Nanobody replacements against a Porphyromonadaceae FHA domain protein

The starting design was a 125-residue nanobody (VHH) that sat against strands and neighboring loops of its target, an FHA domain protein from Porphyromonadaceae. CDR2 supplied much of the interface, with help from CDR1 and CDR3. All structures and binding effects described here were computed, and none was measured.

Target sequence: MKKIFCPKCDTAIPLTRERIEELRAEGGDRLSLICPSCTHQLNLRLRQPSGKGEKKAPRQPVGHLVVVENVFGYKQLFPLYLGLNGIGRRNKDTQTDIPIITSDPSMDRHHAIIKVTEGRTGKLRFALADDDSRVGTFIAGELLQPREWRYLQAGDVLTLGATSVIFSDEPLSEDLSIEES

Starting nanobody: QVQLQESGGGLVQAGGSLRLSCTTSGFTSSIRLISWFRQAPGEEREFVGAIIRRSGLTDYADSVEGRFTISRDNAKNTFYLQMNSLKTEDTAVYYCARPRTNLVTGRRPEDYDVWGQGTQVTVSS

Numbering is sequential along each chain, not by an antibody scheme, and residues belong to the nanobody unless marked as the target's. In CDR2, Ile52 lay against target Leu84 and Ile113, while Leu57 nestled among target Ile113, Ala129, Arg147 and Trp149. Arg54 formed a salt bridge with target Asp132, and the Thr58 backbone hydrogen-bonded to target Lys115. CDR1 reached target His110, and CDR3 met target Ala57, Arg59, Leu84 and Asp97. Each mutant was compared with the parent sequence, meaning the best design up to that point.

1. T105S and D111E both altered CDR3, where Thr105 had rested against target Leu84 and Asp111 had no lasting contact. Computed binding went up, and both replacements entered the parent sequence. Ser105 hydrogen-bonded to target Arg59 and Asp97 through its backbone and side chain, while Thr101 met target Gln95 and Leu103 met target Asp97. Losing a methyl group may have let the loop settle closer, though a contribution from Glu111, which stayed off the target, could not be excluded.

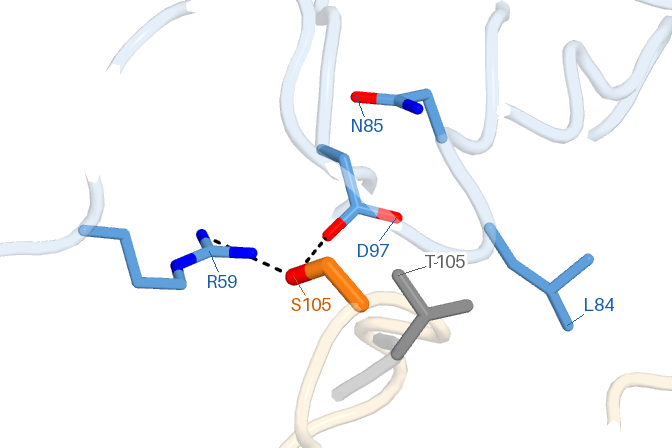
T105S is shown with the old side chain in gray, the new one in orange, and target Arg59, Leu84, Asn85 and Asp97 in blue. Throughout, dashed lines are the polar contacts of just the one model drawn; the text follows the consensus of the predictions, so the two can differ.

2. L33W and V104L enlarged two residues near target Leu84. Leu33 had grazed it, and Val104 had leaned on it while bonding through its backbone to target Asp97. The pair was predicted to be deleterious and was dropped. Both new side chains touched target Leu84, and Leu104 reached target Ile113, but Leu57 lost that residue and Thr58 lost its bond to target Lys115. The added bulk probably displaced CDR2.

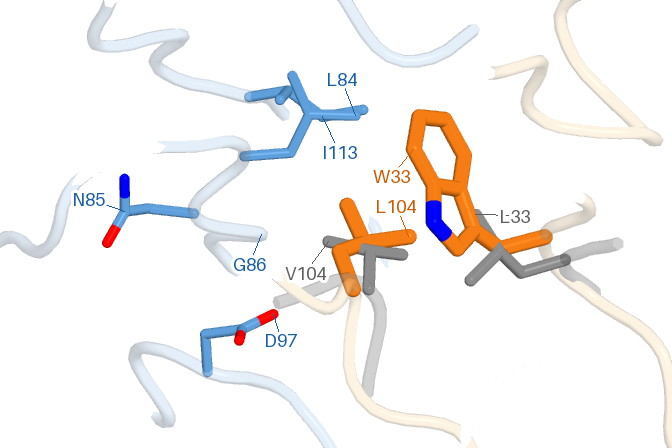
V104L and L33W are shown beside target Leu84, Asp97 and Ile113.

3. P109D replaced a CDR3 proline that had only brushed target Lys56. It was predicted to be neutral, and the parent sequence stayed as it was. Asp109 found no steady partner, suggesting that this position was too peripheral for the charge to be useful.

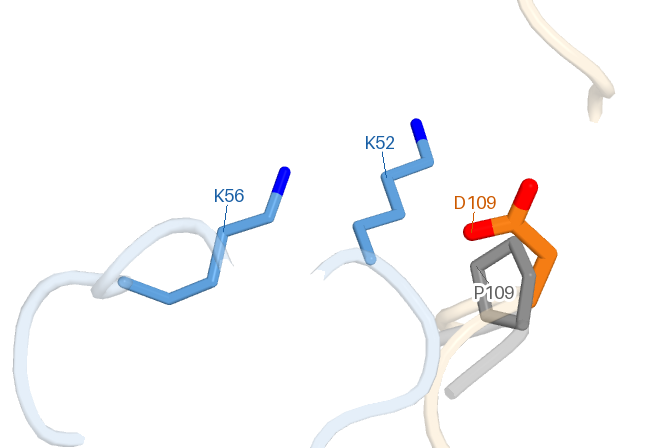
P109D is shown with target Lys52 and Lys56.

4. L103G and R108F changed Leu103, which had lain along target Gln95, Thr96 and Asp97, and Arg108, which had hydrogen-bonded to the backbone of target Ala57. By the model, this mutant was less likely to bind. Gly103 only skimmed target Asp97, Phe108 moved to target Leu82, and Arg32 traded target His110 and Asp131 for target Asp97. Removing the CDR3 contacts apparently shifted the whole nanobody, and neither replacement was kept.

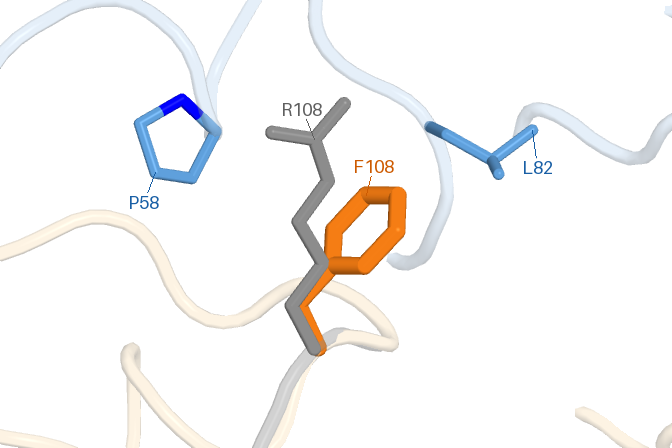
R108F is shown near target Pro58 and Leu82, with the old binder overlaid on the new pose.

5. S55W put a large aromatic ring in CDR2, where Ser55 had touched and hydrogen-bonded to target Asp131. Predicted binding was much weaker, so the serine stayed. Trp55 spread over target Asp131, Asp132, Pro146 and Arg147, but Thr101 left target Gln95 and Glu110 lost a salt bridge to target Lys56. Accommodating the ring may have cost more across the interface than it gained locally.

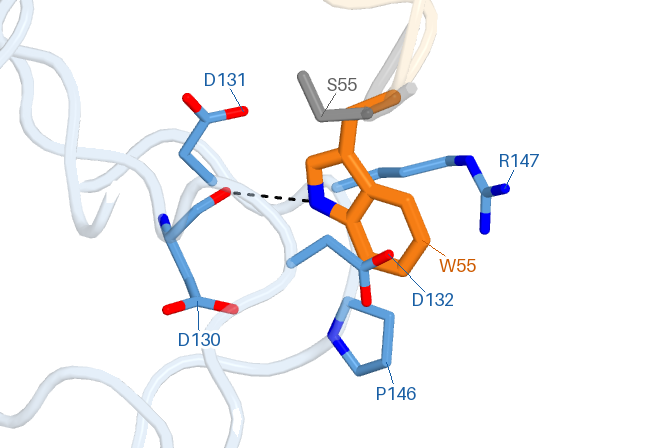
S55W is shown among target Asp131, Asp132, Pro146 and Arg147.

6. S55A removed the hydroxyl with which the same serine had bonded to target Asp131. This was computed to be favorable and was carried forward. Ala55 still touched target Asp131, and Leu57 regained contact with target Arg147, although the Ser105 backbone lost its bond to target Asp97. A hydroxyl must shed water to enter an interface, and the serine's hydrogen bond may not have repaid that cost.

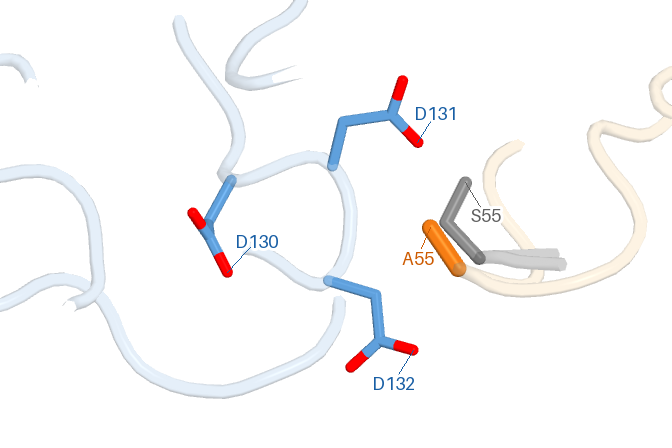
S55A is shown beside target Asp130, Asp131 and Asp132.

7. L103N exchanged the leucine lying along target Gln95, Thr96 and Asp97 for a polar residue of similar size. Computed binding went down, and the leucine was retained. Asn103 held target Thr96 and Asp97 but lost target Gln95, and Glu110 no longer paired with target Lys56. A nonpolar side chain probably covered this loop better than an amide.

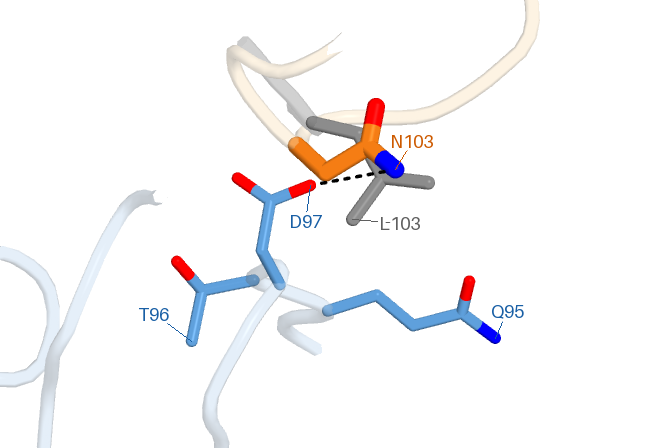
L103N is shown against target Gln95, Thr96 and Asp97.

8. R32Y replaced the CDR1 arginine that had leaned on target His110 and formed a salt bridge with target Asp131. The replacement was computed to be unfavorable and was discarded. Tyr32 reached both partners, but with a hydrogen bond in place of the salt bridge, and some CDR3 contacts lapsed. The acidic patch seemed to prefer arginine's charged tip to a neutral hydroxyl.

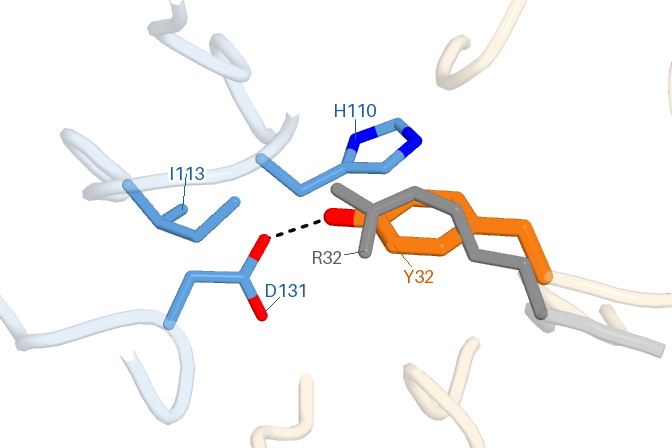
R32Y is shown with target His110, Ile113 and Asp131.

9. P99R and N102G changed CDR3 at Pro99, which had no steady contact, and Asn102, which had grazed target Gln95 and His110. Predicted binding was stronger, and both joined the parent sequence. Arg99 stayed clear of the target and Gly102 made the same faint contacts, while the Ser105 backbone regained its bond to target Asp97. Direct contacts explained little, and a change in loop shape or flexibility was one possibility.

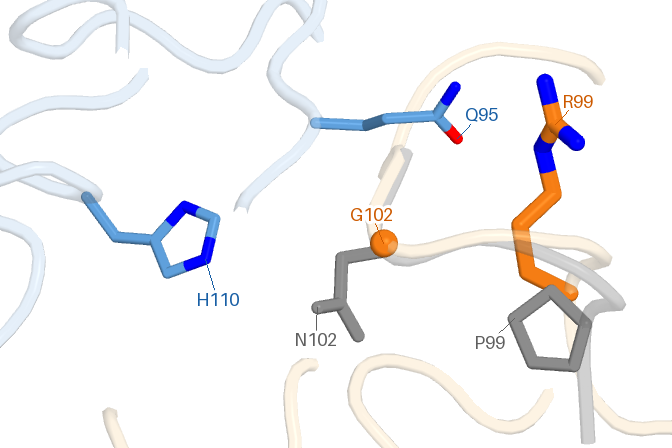
N102G and P99R are shown with target Gln95 and His110.

10. D59I and E110Y removed two acidic side chains: Asp59 had sat against target Leu84 and Lys115, and Glu110 had lightly touched target Lys56. Computed binding fell sharply, and the mutant was set aside. Ile59 kept the old neighbors and added target Gly83 and Thr117, while Tyr110 rested on target Lys56. Losing negative charge near these lysines may have outweighed the extra contact, although neither replacement was tested alone.

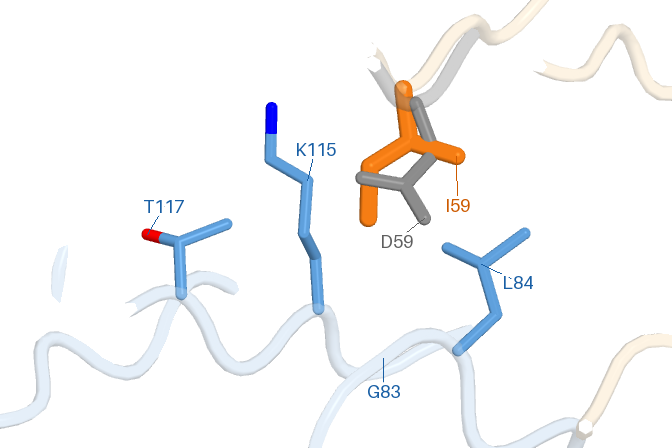
D59I is shown among target Gly83, Leu84, Lys115 and Thr117.

11. R32E and A55T altered two neighbors of target Asp131. Ala55 had touched it, and Arg32 had paired with its charge while hydrogen-bonding to target His110. The model made this mutant far less likely to bind, and it was not kept. Thr55 preserved the alanine's contact, but Glu32 had no steady partner, and Arg54 moved its salt bridge from target Asp132 to target Asp131. Repulsion of the glutamate was a likely cause, with the threonine's share unknown.

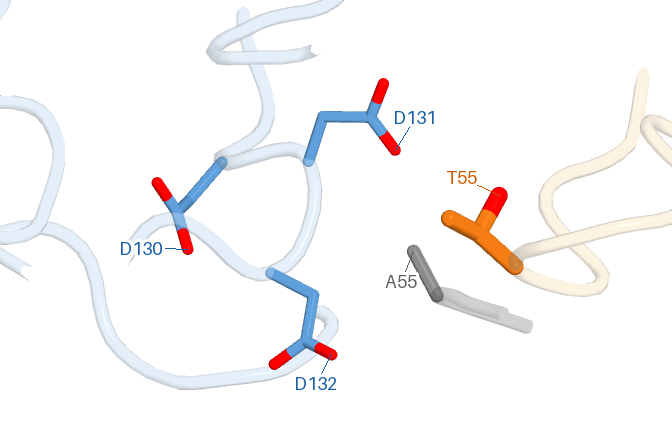
A55T is shown beside target Asp130, Asp131 and Asp132.

12. T58I and G102R replaced Thr58, whose backbone had bonded to target Lys115, and Gly102, which had skimmed target Gln95 and His110. Predicted binding weakened, leaving the parent sequence unchanged. The Ile58 backbone bonded to target Trp149 instead, and Arg102 lay against target Gln95 and Asp97. Leu57 lost target Ile113 and Asp59 lost target Leu84, suggesting that CDR2 had slid to a poorer position.

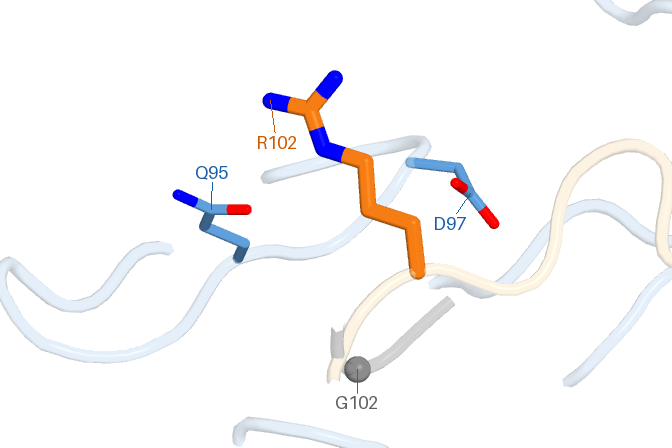
G102R is shown near target Gln95 and Asp97, with the old binder overlaid on the new pose.

13. G106E added an acidic side chain where the CDR3 glycine had just reached target Arg59. It was predicted to be deleterious and was dropped. Glu106 touched target Gly83 and Leu84, hydrogen-bonding to the latter's backbone. Leu103 moved onto target Leu84 and Ile113, which Asp59 and Leu57 respectively lost, so CDR3 appeared to have rearranged at the expense of CDR2.

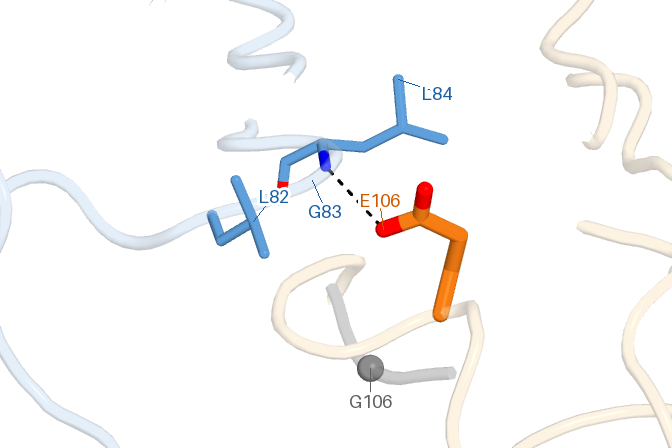
G106E is shown with target Leu82, Gly83 and Leu84.

14. S105I and R108S replaced side chains that had hydrogen-bonded to target Asp97 and the backbone of target Ala57, respectively. The pair was computed to be strongly unfavorable and was not retained. Ile105 made backbone bonds and touched target Leu84, Asn85 and Asp97 but had no hydroxyl to offer, and Ser108 made no lasting contact. Either lost side-chain bond, or the isoleucine's bulk, could have been responsible.

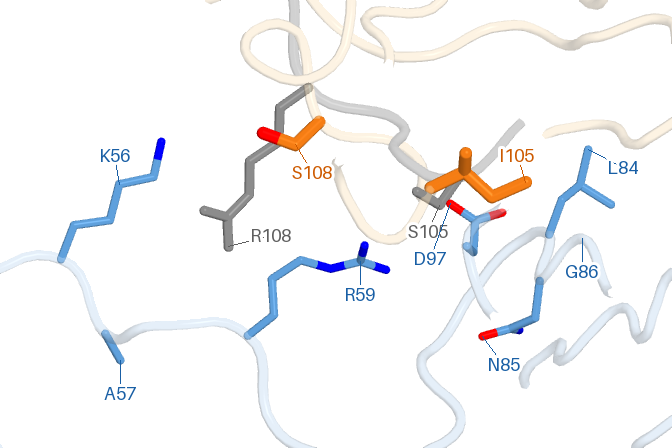
S105I and R108S are shown with target Ala57, Arg59, Leu84, Asn85 and Asp97.

15. G106Y placed an aromatic ring at the glycine that had brushed target Arg59. Computed binding went down steeply, and the glycine stayed. Tyr106 lay on target Gly83 and Leu84, while Leu57, Thr58 and Asp59 lost their respective contacts with target Ile113, Lys115 and Leu84. Since glutamate had caused a similar disturbance, the position probably needed glycine's small size or backbone freedom.

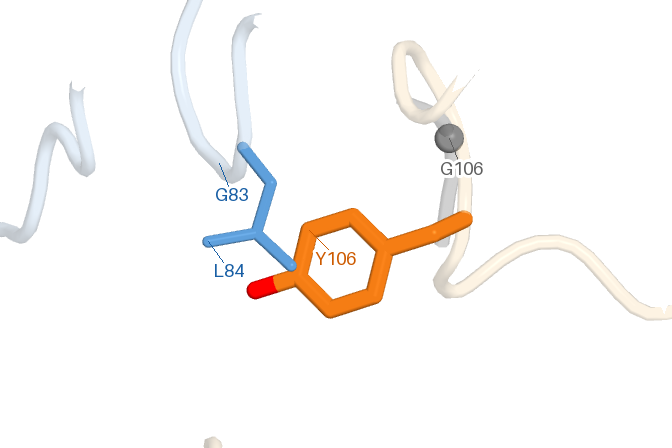
G106Y is shown beside target Gly83 and Leu84.

16. R32K and G102F changed the arginine that had engaged target His110 and Asp131, and the glycine that had grazed target Gln95 and His110. This mutant was predicted to be highly deleterious and was discarded. Lys32 lost the salt bridge and scarcely reached target His110, while Phe102 only skimmed target Gln95 and Asp97. Positive charge without arginine's reach may have been insufficient, though the phenylalanine could also have disturbed CDR3.

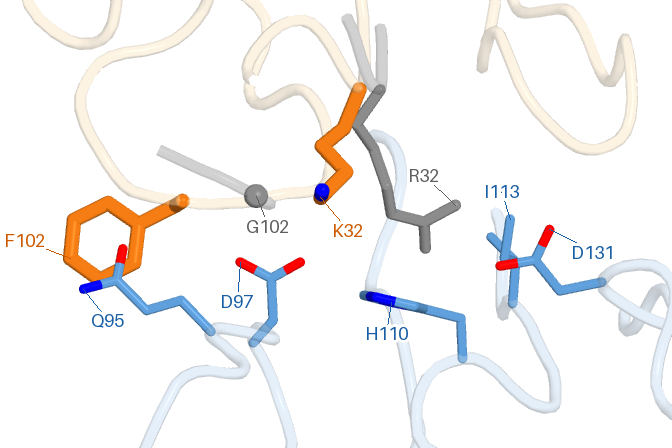
R32K and G102F are shown with target Gln95, Asp97, His110 and Asp131.

17. G56Y and G102R enlarged two glycines with faint contacts, Gly56 to target Arg147 and Gly102 to target Gln95 and His110. Predicted binding was far weaker, and neither was kept. Tyr56 leaned on target Arg147 and Arg102 on target Gln95 and Thr96, but Leu57, Thr58 and Asp59 again lost their respective holds on target Ile113, Lys115 and Leu84. The new bulk likely unseated CDR2 from the strands.

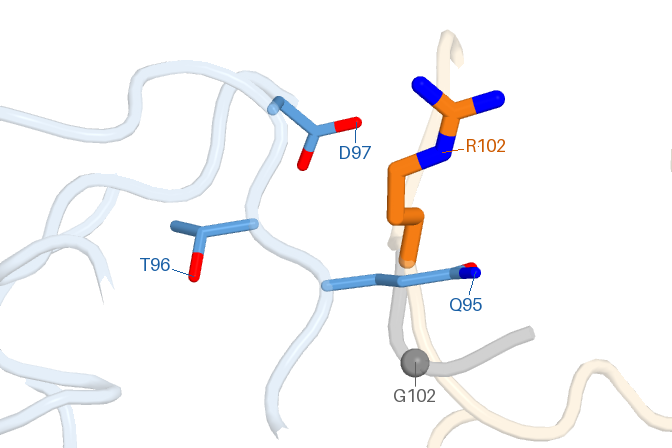
G102R is shown against target Gln95, Thr96 and Asp97.

The best design was mutant 9, which carried S55A, P99R, N102G, T105S and D111E. Its predicted binding was much stronger than that of the starting design, and its interface was modelled with confidence.

Final nanobody: QVQLQESGGGLVQAGGSLRLSCTTSGFTSSIRLISWFRQAPGEEREFVGAIIRRAGLTDYADSVEGRFTISRDNAKNTFYLQMNSLKTEDTAVYYCARRRTGLVSGRRPEEYDVWGQGTQVTVSS

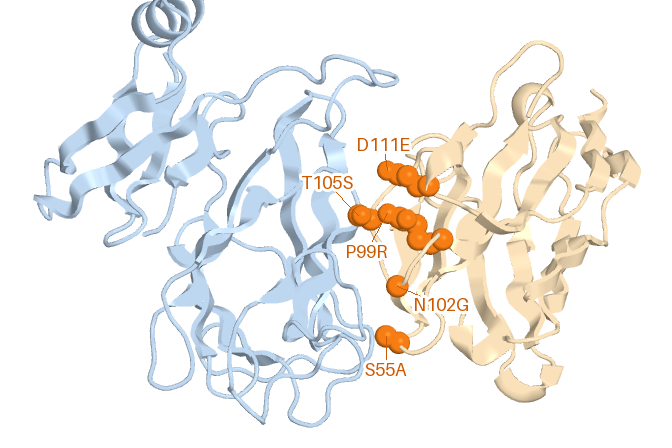
The final complex is shown with the target in pale blue, the nanobody in pale orange, and side chains that differ from the start as orange spheres.

Against this target, the predictions favored arginines at 32 and 54, facing target His110, Asp131 and Asp132, with a small nonpolar alanine at 55. They favored aliphatic Ile52 and Leu57 over target Ile113, the Thr58 backbone bonded to target Lys115, and probably an acidic residue at 59. In CDR3, the preferred arrangement had Thr101 and a nonpolar Leu103 along the target loop from Gln95 to Asp97, a compact Val104 on target Leu84, a small hydroxyl at 105 for target Asp97, and Arg108 reaching the backbone of target Ala57. Single replacements supported the preferences at 32, 55, 103 and 106, whereas the rest came from paired replacements or modelled contacts alone. The predictions disfavored losing the arginine at 32, adding a large ring at 55, and replacing the glycine at 106 or, less certainly, those at 56 and 102. Larger side chains often gained local contacts, but computed binding fell whenever Leu57 was drawn off target Ile113.